Designing a minibinder against a Rhizobium DNA polymerase

An exposed methionine lies on the strands that form this binding site, with a phenylalanine and a histidine on the same surface and charged residues around them. The target is a DNA-directed DNA polymerase from Rhizobium, or possibly a single domain of it, and the binder is a helical protein of 68 residues. All the structures and outcomes described here are computed predictions, and none has been measured.

Target sequence: MAELRGIPCIEIQDVEPTRKGMAVTRSAGSPMTSLAFLQQAITAHATMAAEKLRRHGLVASHMTVFFHTNVFNNTPRDSSSRTAKLSPPSNSTMALVQTALRCAQKAWKGNRERNGFAYTKAGVMLDDLVPEELAPVDLFAHEQAKSA

Starting binder sequence: QSLKEMAETLRYMFRFLFRNVKSPKARKLLRKYLRNLEKNTTEESMVIYMKAFDVMMDLLEAEEEEEE

Predicted starting complex, target first:
């Protein structure tokens, strides 16, 4: 993981380091046995996570998607996760969902829609939270939004 | 899925929980799990950790809702 948070120039002006994260998780009512089903659940979780960030006036710099199987059966076990940087830091539903879906796909074991695991829990964890007014602006993203 | 990969995933997630959960009892258990996860990881203990993770995530989300 590339470390971009806590850059020295921020600390010159009484800026606090990232202190707290947030999470949205849920146990599935039925096993998630396909990537599409997992990504549907992850979409809902990322949407709720973005709403939580906006309610608190925060943006997140990192997101982790995780999913794992039931442990009560004599079936294959897996616990998988993938962390991605949000660049720029964001509280946008679209940005969080796009990132979460990509994380789920990259953490998914195998190249097929079904990989032999039945996942029963999935979630999104947000880390390196910063007040929105202090978030750095990505020049590339700014350039794309610019209407010249 | 190797036990090493699963343990690394859970270690990251337990550290996240420890940084964010407020309940003193939960923090005490999380500290114990993090210590044990670094020392010993077996198929049997992995079951315990995965169950504990689910419970602790539910607790974290409940605490987050109370703050609103």
């Amino acid at each position: 993981m590339a470390e971009l948070r806590g850059i020295p120039c921020i600390e010159i002006q009484d800026v606090e380091p990232t202190r707290k994260g947030m999470a949205v998780t849920r146990s599935a009512g039925s096993p998630m046995t396909s990537l599409a089903f997992l990504q549907q659940a992850i979409t809902a979780h990322a949407t709720m996570a973005a709403e939580k960030l906006r309610r608190h006036g925060l943006v997140a710099s990192h997101m982790t998607v995780f999913f794992h199987t039931n442990v009560f059966n004599n079936t294959p076990r897996d616990s998988s996760s993938r962390t991605a940087k949000l660049s720029p830091p964001s509280n946008s539903t679209m940005a969080l969902v796009q990132t979460a879906l990509r994380c789920a796909q990259k953490a998914w074991k195998g190249n097929r829609e079904r990989n032999g695991f039945a996942y029963t829990k999935a979630g999104v964890m947000l880390d390196d939270l910063v007040p929105e007014e202090l978030a750095p602006v990505d020049l590339f993203a700014h350039e794309q939004a610019k209407s010249a | 899925q190797s036990l090493k990969e699963m343990a690394e995933t859970l270690r990251y997630m337990f550290r996240f929980l420890f940084r964010n959960v407020k309940s003193p009892k939960a923090r005490k258990l999380l500290r114990k799990y993090l210590r044990n996860l670094e020392k010993n990881t077996t198929e049997e203990s992995m079951v315990i950790y995965m169950k504990a993770f689910d419970v602790m995530m539910d607790l974290l989300e409940a605490e987050e809702e109370e703050e609103e």

The binder meets the target with its first and third helices. The first runs from target Asp78 past Met125 to Gly21, and the third from target Arg77 across His68 and Phe66 to Lys52. Each mutant is made from the running best, initially the starting design, and is compared with it.

The first mutant combines Thr9 to Ser with Val47 to Ala, and predicted binding stays about level. Thr9, in the first helix, rests against target Ser79, Ser80 and Ser81, whereas serine hydrogen-bonds to Ser81. In the third helix, alanine keeps the valine's contact with target Val71 but not with Arg77. The effects may offset each other, and neither substitution is kept.

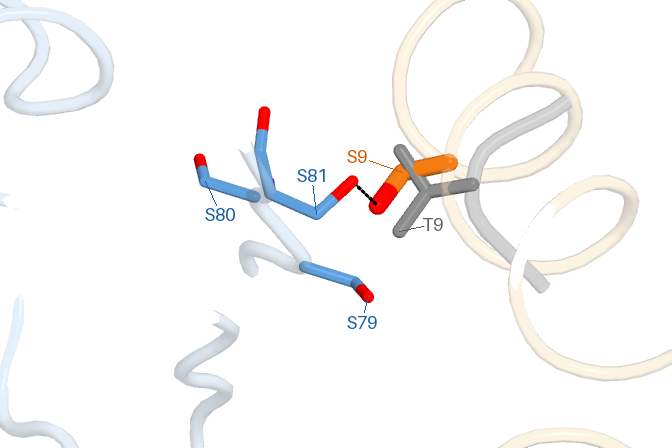
Thr9 to Ser beside target Ser79, Ser80 and Ser81, with the old side chain gray, the new one orange and target residues blue. Each close-up shows one of several predicted models, with close polar atoms joined by dashes; only those that persist from model to model count as bonds in the text.

Changing Gln1 to Arg makes no appreciable difference. The glutamine at the binder's tip only grazes target Arg77, Asp78 and Lys109, while arginine lies against target Phe117. A chain end may be too mobile for that contact to count, and Gln1 stays.

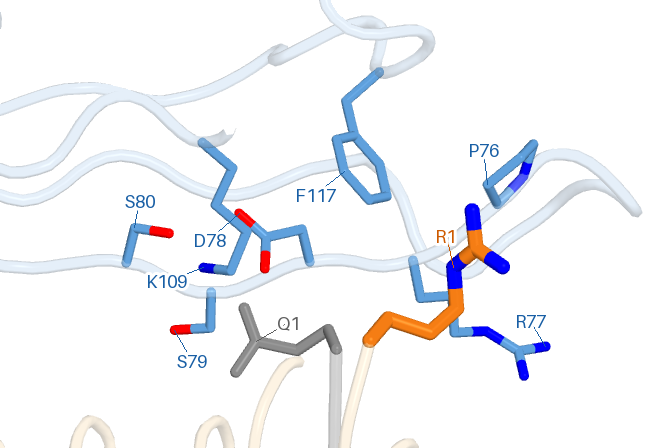
Gln1 to Arg near target Arg77, Asp78, Lys109 and Phe117.

Met13 to Arg, in the first helix, is neutral in the prediction. Methionine touches target Phe66 and Met125. Arginine keeps Phe66, leaves Met125 and hydrogen-bonds to target Ser79 and the Ser80 backbone. Polar bonding seems to replace nonpolar contact at about equal value, and the running best is unchanged.

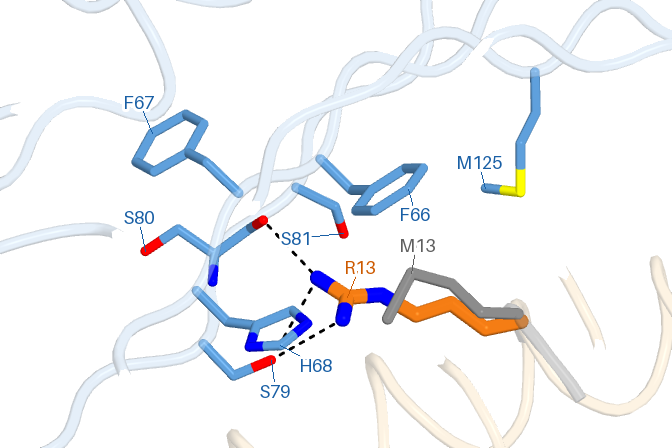
Met13 to Arg among target Phe66, Ser79, Ser80 and Met125.

Pairing Tyr12 to Leu with Glu64 to Ala brings neither a predicted gain nor a loss. Leucine still touches target Thr64 but lacks the tyrosine's hydrogen bond to it and its reach to target Met125. Late in the third helix, alanine gives up the glutamate's contact with target Met22, salt bridge to Lys52 and bond to the Ala23 backbone. These interactions look dispensable, though the mutant is not adopted.

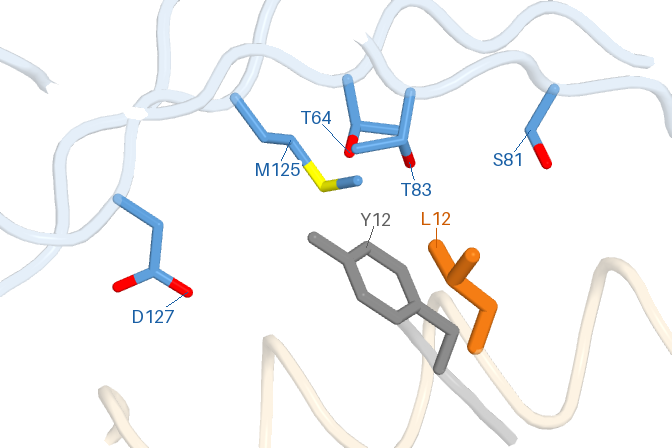
Tyr12 to Leu beside target Thr64, Thr83 and Met125.

With Glu67 to Asp, at the end of the third helix, the prediction holds steady. Either acid forms a salt bridge with target Lys20, so the shorter side chain appears to do the same job. Glu67 remains.

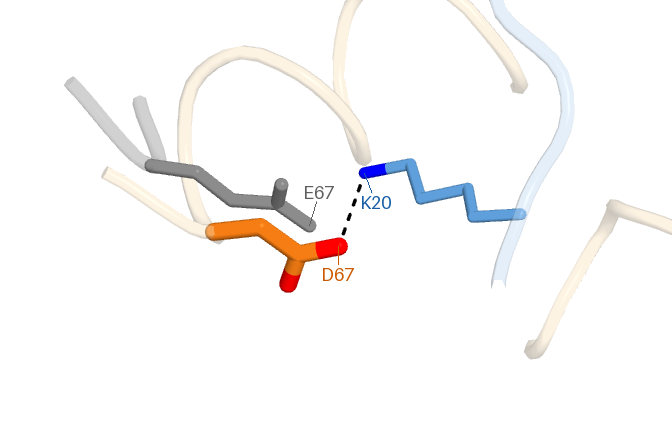
Glu67 to Asp next to target Lys20.

Tyr12 to Ala together with Phe16 to Ala gives a large predicted loss. In the running best, these first-helix rings cover target Met125, with Tyr12 also reaching target Thr64 and Phe16 reaching Gly21, Met22 and Asp127. The mutant cannot be placed reliably on the target, so its contacts are unknown. Removing so much aromatic surface probably undermines the interface, but neither substitution can be blamed alone. Both are dropped.

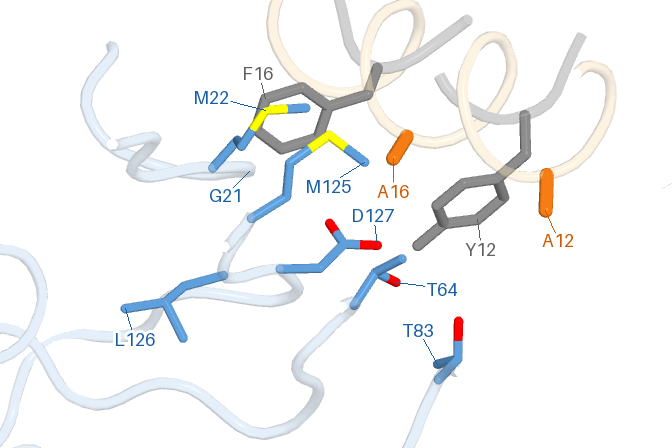
Tyr12 to Ala and Phe16 to Ala, with target Gly21, Met22, Thr64, Met125 and Asp127.

The mutant carrying Phe16 to Lys and Met57 to Leu shows a predicted loss. Lysine forms a salt bridge with target Asp127 and touches Thr64, but abandons the ring's contacts with Gly21, Met22 and Met125. In the third helix, residue 57 moves from target Thr25 and Met125 to Phe66. A charge pair may be poor compensation for that packing, although the two effects cannot be separated. The starting design stands.

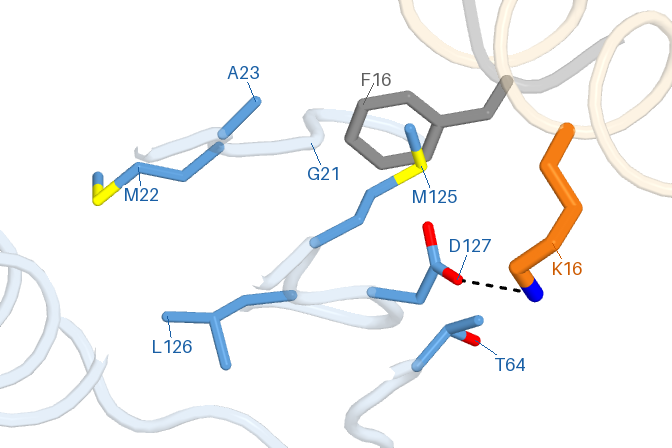
Phe16 to Lys among target Gly21, Met22, Thr64, Met125 and Asp127.

Glu43 to Asn, early in the third helix, leaves predicted binding much as it was. The glutamate's salt bridge with target Arg77 dwindles to a glancing contact. Exposed charge pairs compete with water, which may explain the indifference. The substitution is not kept.

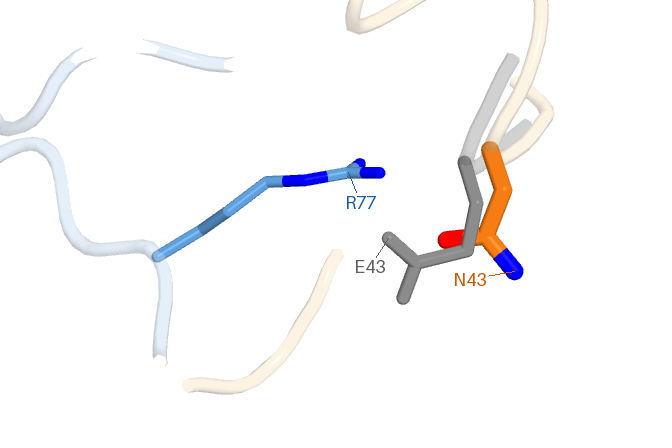
Glu43 to Asn beside target Arg77.

Ser2 to His, at the start of the first helix, yields a predicted gain. Serine has no lasting hold on the target, while histidine hydrogen-bonds to target Asp78 and lies against Lys109 and Phe117. A ring that can both bond and pack plausibly suits this mixed polar and aromatic patch. The mutant becomes the running best.

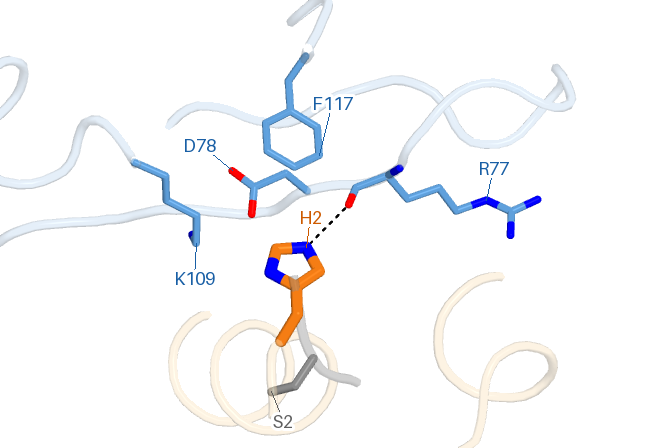
Ser2 to His near target Asp78, Lys109 and Phe117.

Combining Thr9 to Ser with Leu60 to Phe produces a predicted gain. Serine hydrogen-bonds to target Ser81, which threonine merely touches. In the third helix, leucine scarcely reaches target Ala23, whereas phenylalanine settles against both Met22 and Ala23. Binder Tyr12 meanwhile loses its bonds to target Thr64 and Thr83. Added nonpolar burial is a reasonable explanation, but neither substitution is tested alone. Both are carried forward.

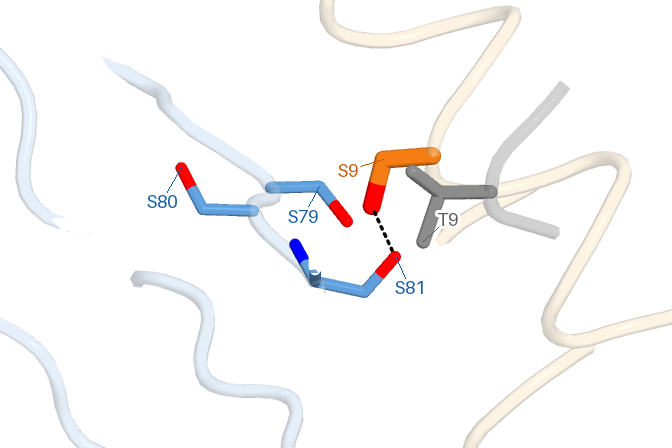
Thr9 to Ser alongside target Ser79, Ser80 and Ser81.

Lys39 to Asp plus Glu68 to Leu comes out even with the running best. Position 39, in the second helix, stays clear of the target in either form. At the binder's last position, leucine trades a salt bridge with target Arg55 for contact with Met22 while staying against His56, apparently a fair exchange. Neither is retained.

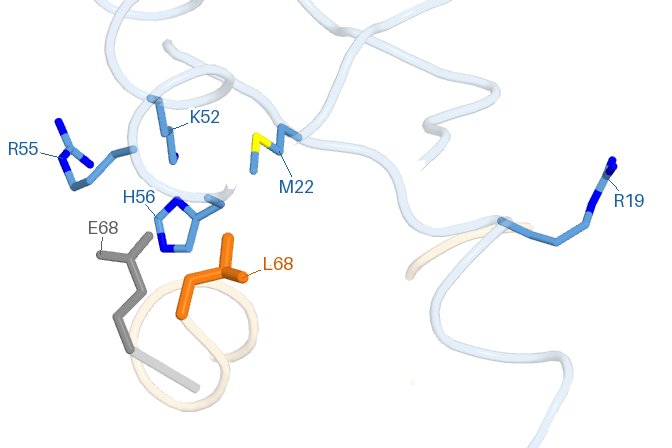
Glu68 to Leu near target Met22, Arg55 and His56.

Changing Lys51 to Ile, in the third helix, has no clear effect. Both side chains lean on target Val71 and Phe72, suggesting that the lysine contributes through its carbon chain more than its charge. Lys51 stays.

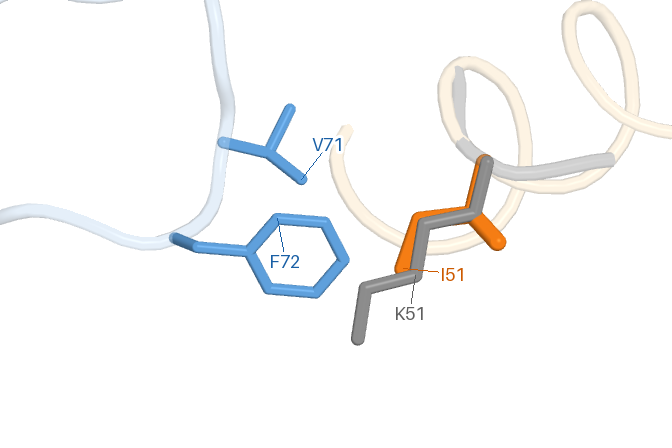
Lys51 to Ile against target Val71 and Phe72.

Glu61 to Leu, further along that helix, brings a predicted gain. Glutamate hydrogen-bonds to the side chain and backbone of target Thr25, while leucine sits against target Ala23. Elsewhere, binder Arg19 gains a salt bridge with target Asp128, and binder Asp58 loses its bridge with target Lys121. A nonpolar residue may fit better because partly burying a carboxylate costs more than its bonds repay. Leu61 joins the running best.

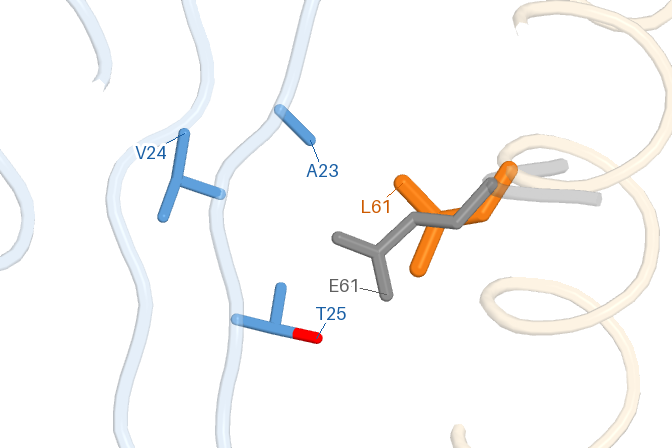
Glu61 to Leu beside target Ala23, Val24 and Thr25.

For Glu64 to Gln, the prediction is essentially unchanged. The amide preserves the hydrogen bond to the backbone of target Ala23 and exchanges the salt bridge with Lys52 for contact with target Arg19 and Met22. As with the earlier alanine, the charge seems optional. The running best keeps Glu64.

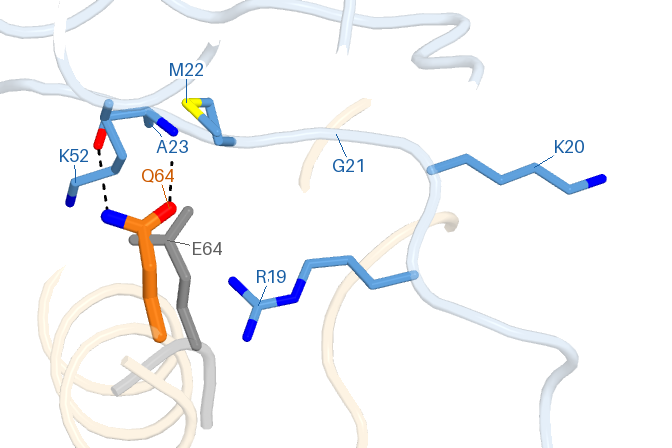
Glu64 to Gln among target Arg19, Met22, Ala23 and Lys52.

Making Asn20 to Arg along with Glu64 to Gln causes a large predicted loss. Asn20, at the end of the first helix, hydrogen-bonds to the backbone of target Gly21. Arginine loses that bond, approaches the like charge of target Arg19 and pairs with target Asp127, while the binder's own Arg19 loses its bridges to target Asp127 and Asp128. Gln64 still bonds to target Ala23 and is neutral alone, so suspicion falls on Arg20. The pair is discarded.

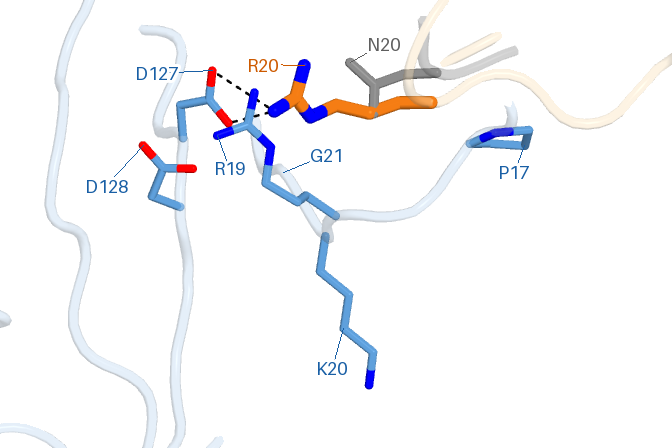
Asn20 to Arg near target Arg19, Gly21, Asp127 and Asp128.

Val47 to Asp registers as no real change. Aspartate keeps the valine's contacts with target Val71 and Arg77 and adds a salt bridge to the latter, but binder Met50 slips off target Val71. The new bridge may only balance what is lost, and Val47 remains.

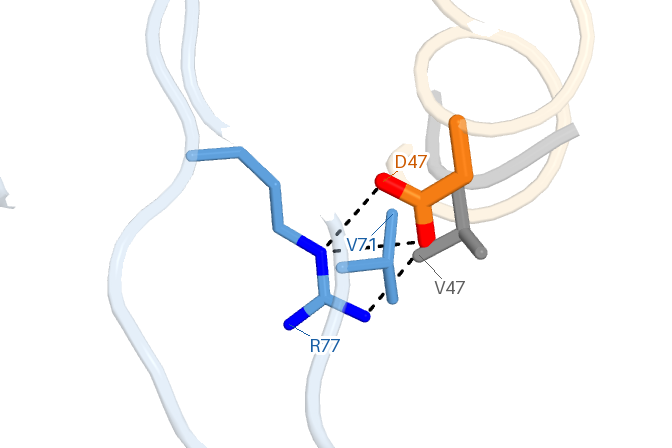
Val47 to Asp beside target Val71 and Arg77.

On its own, Asn20 to Arg results in a large predicted loss. Arginine again replaces the bond to the backbone of target Gly21 with a salt bridge to Asp127, and binder Phe16 loses contact with that aspartate. The close approach to target Arg19 is absent here, so that repulsion is unlikely to be the shared cause. The missing backbone bond and crowding around Asp127 fit both mutants better. Asn20 is retained.

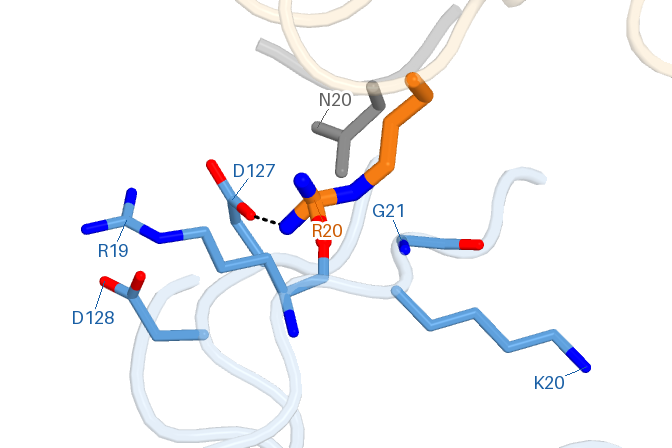
Asn20 to Arg with target Lys20, Gly21 and Asp127.

Lys51 to Ile, now made in the design carrying Leu61, is again a tie. Isoleucine meets target Val71 and Phe72 just as lysine does, and its greater hydrophobicity offers no evident benefit. It is not adopted.

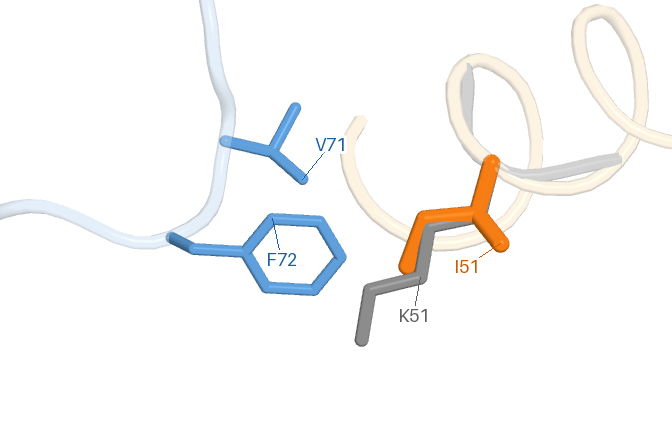
Lys51 to Ile next to target Val71 and Phe72.

Phe18 to Glu, in the first helix, does not noticeably move the prediction. Neither side chain engages the target, which probably explains why so drastic a change in chemistry is tolerated. Phe18 stays.

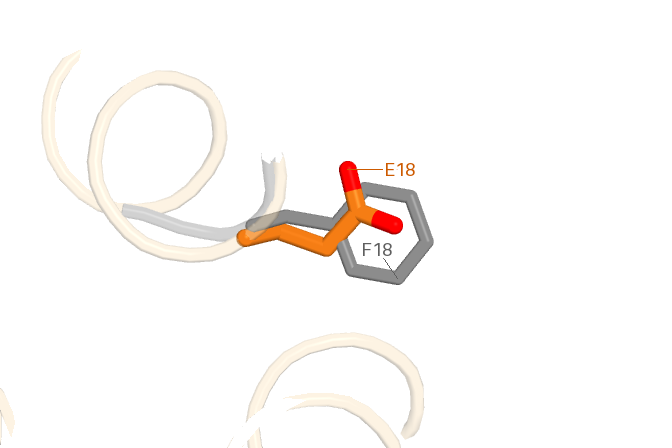
Phe18 to Glu, with no target residue near enough to be drawn.

The best design overall carries Ser2 to His, Thr9 to Ser, Leu60 to Phe and Glu61 to Leu. It shows a large predicted gain over the start, and its interface is modelled with confidence.

Final binder sequence: QHLKEMAESLRYMFRFLFRNVKSPKARKLLRKYLRNLEKNTTEESMVIYMKAFDVMMDLFLAEEEEEE

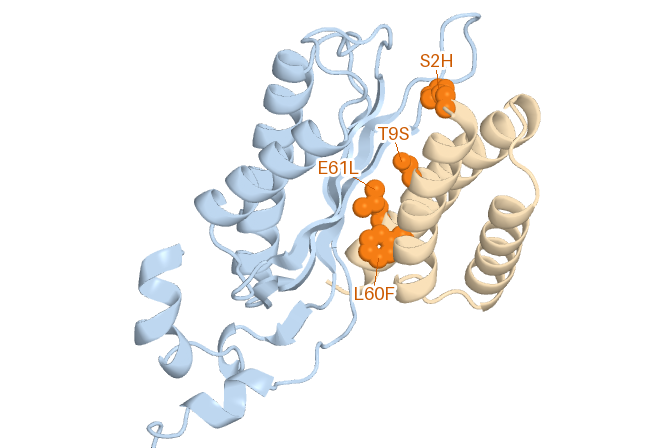
The final complex, with the target pale blue, the binder pale orange and the side chains that differ from the start as orange spheres.

The predictions favor a binder that covers the target's exposed strands with nonpolar side chains. Binder Phe16 and Met57 lie over target Met125, binder Met13 and Phe53 over target Phe66, and binder Met50 against target His68 and Val71. Extending that cover toward target Met22 and Ala23 is favored, with leucine at position 61 and phenylalanine at 60, the latter supported only in company with serine at 9. The favored polar contacts lie along the first helix: histidine at 2 for target Asp78, serine at 9 for target Ser81, and asparagine at 20 for the backbone of target Gly21.

The changes to avoid, on these predictions, are arginine at 20, removal of the rings at 12 and 16 together, and lysine at 16 combined with leucine at 57. Adding or removing peripheral salt bridges at binder positions 43, 47, 64 and 68 does little for modelled binding, so a new charge pair is a poor reason to give up nonpolar packing or the backbone bond at position 20.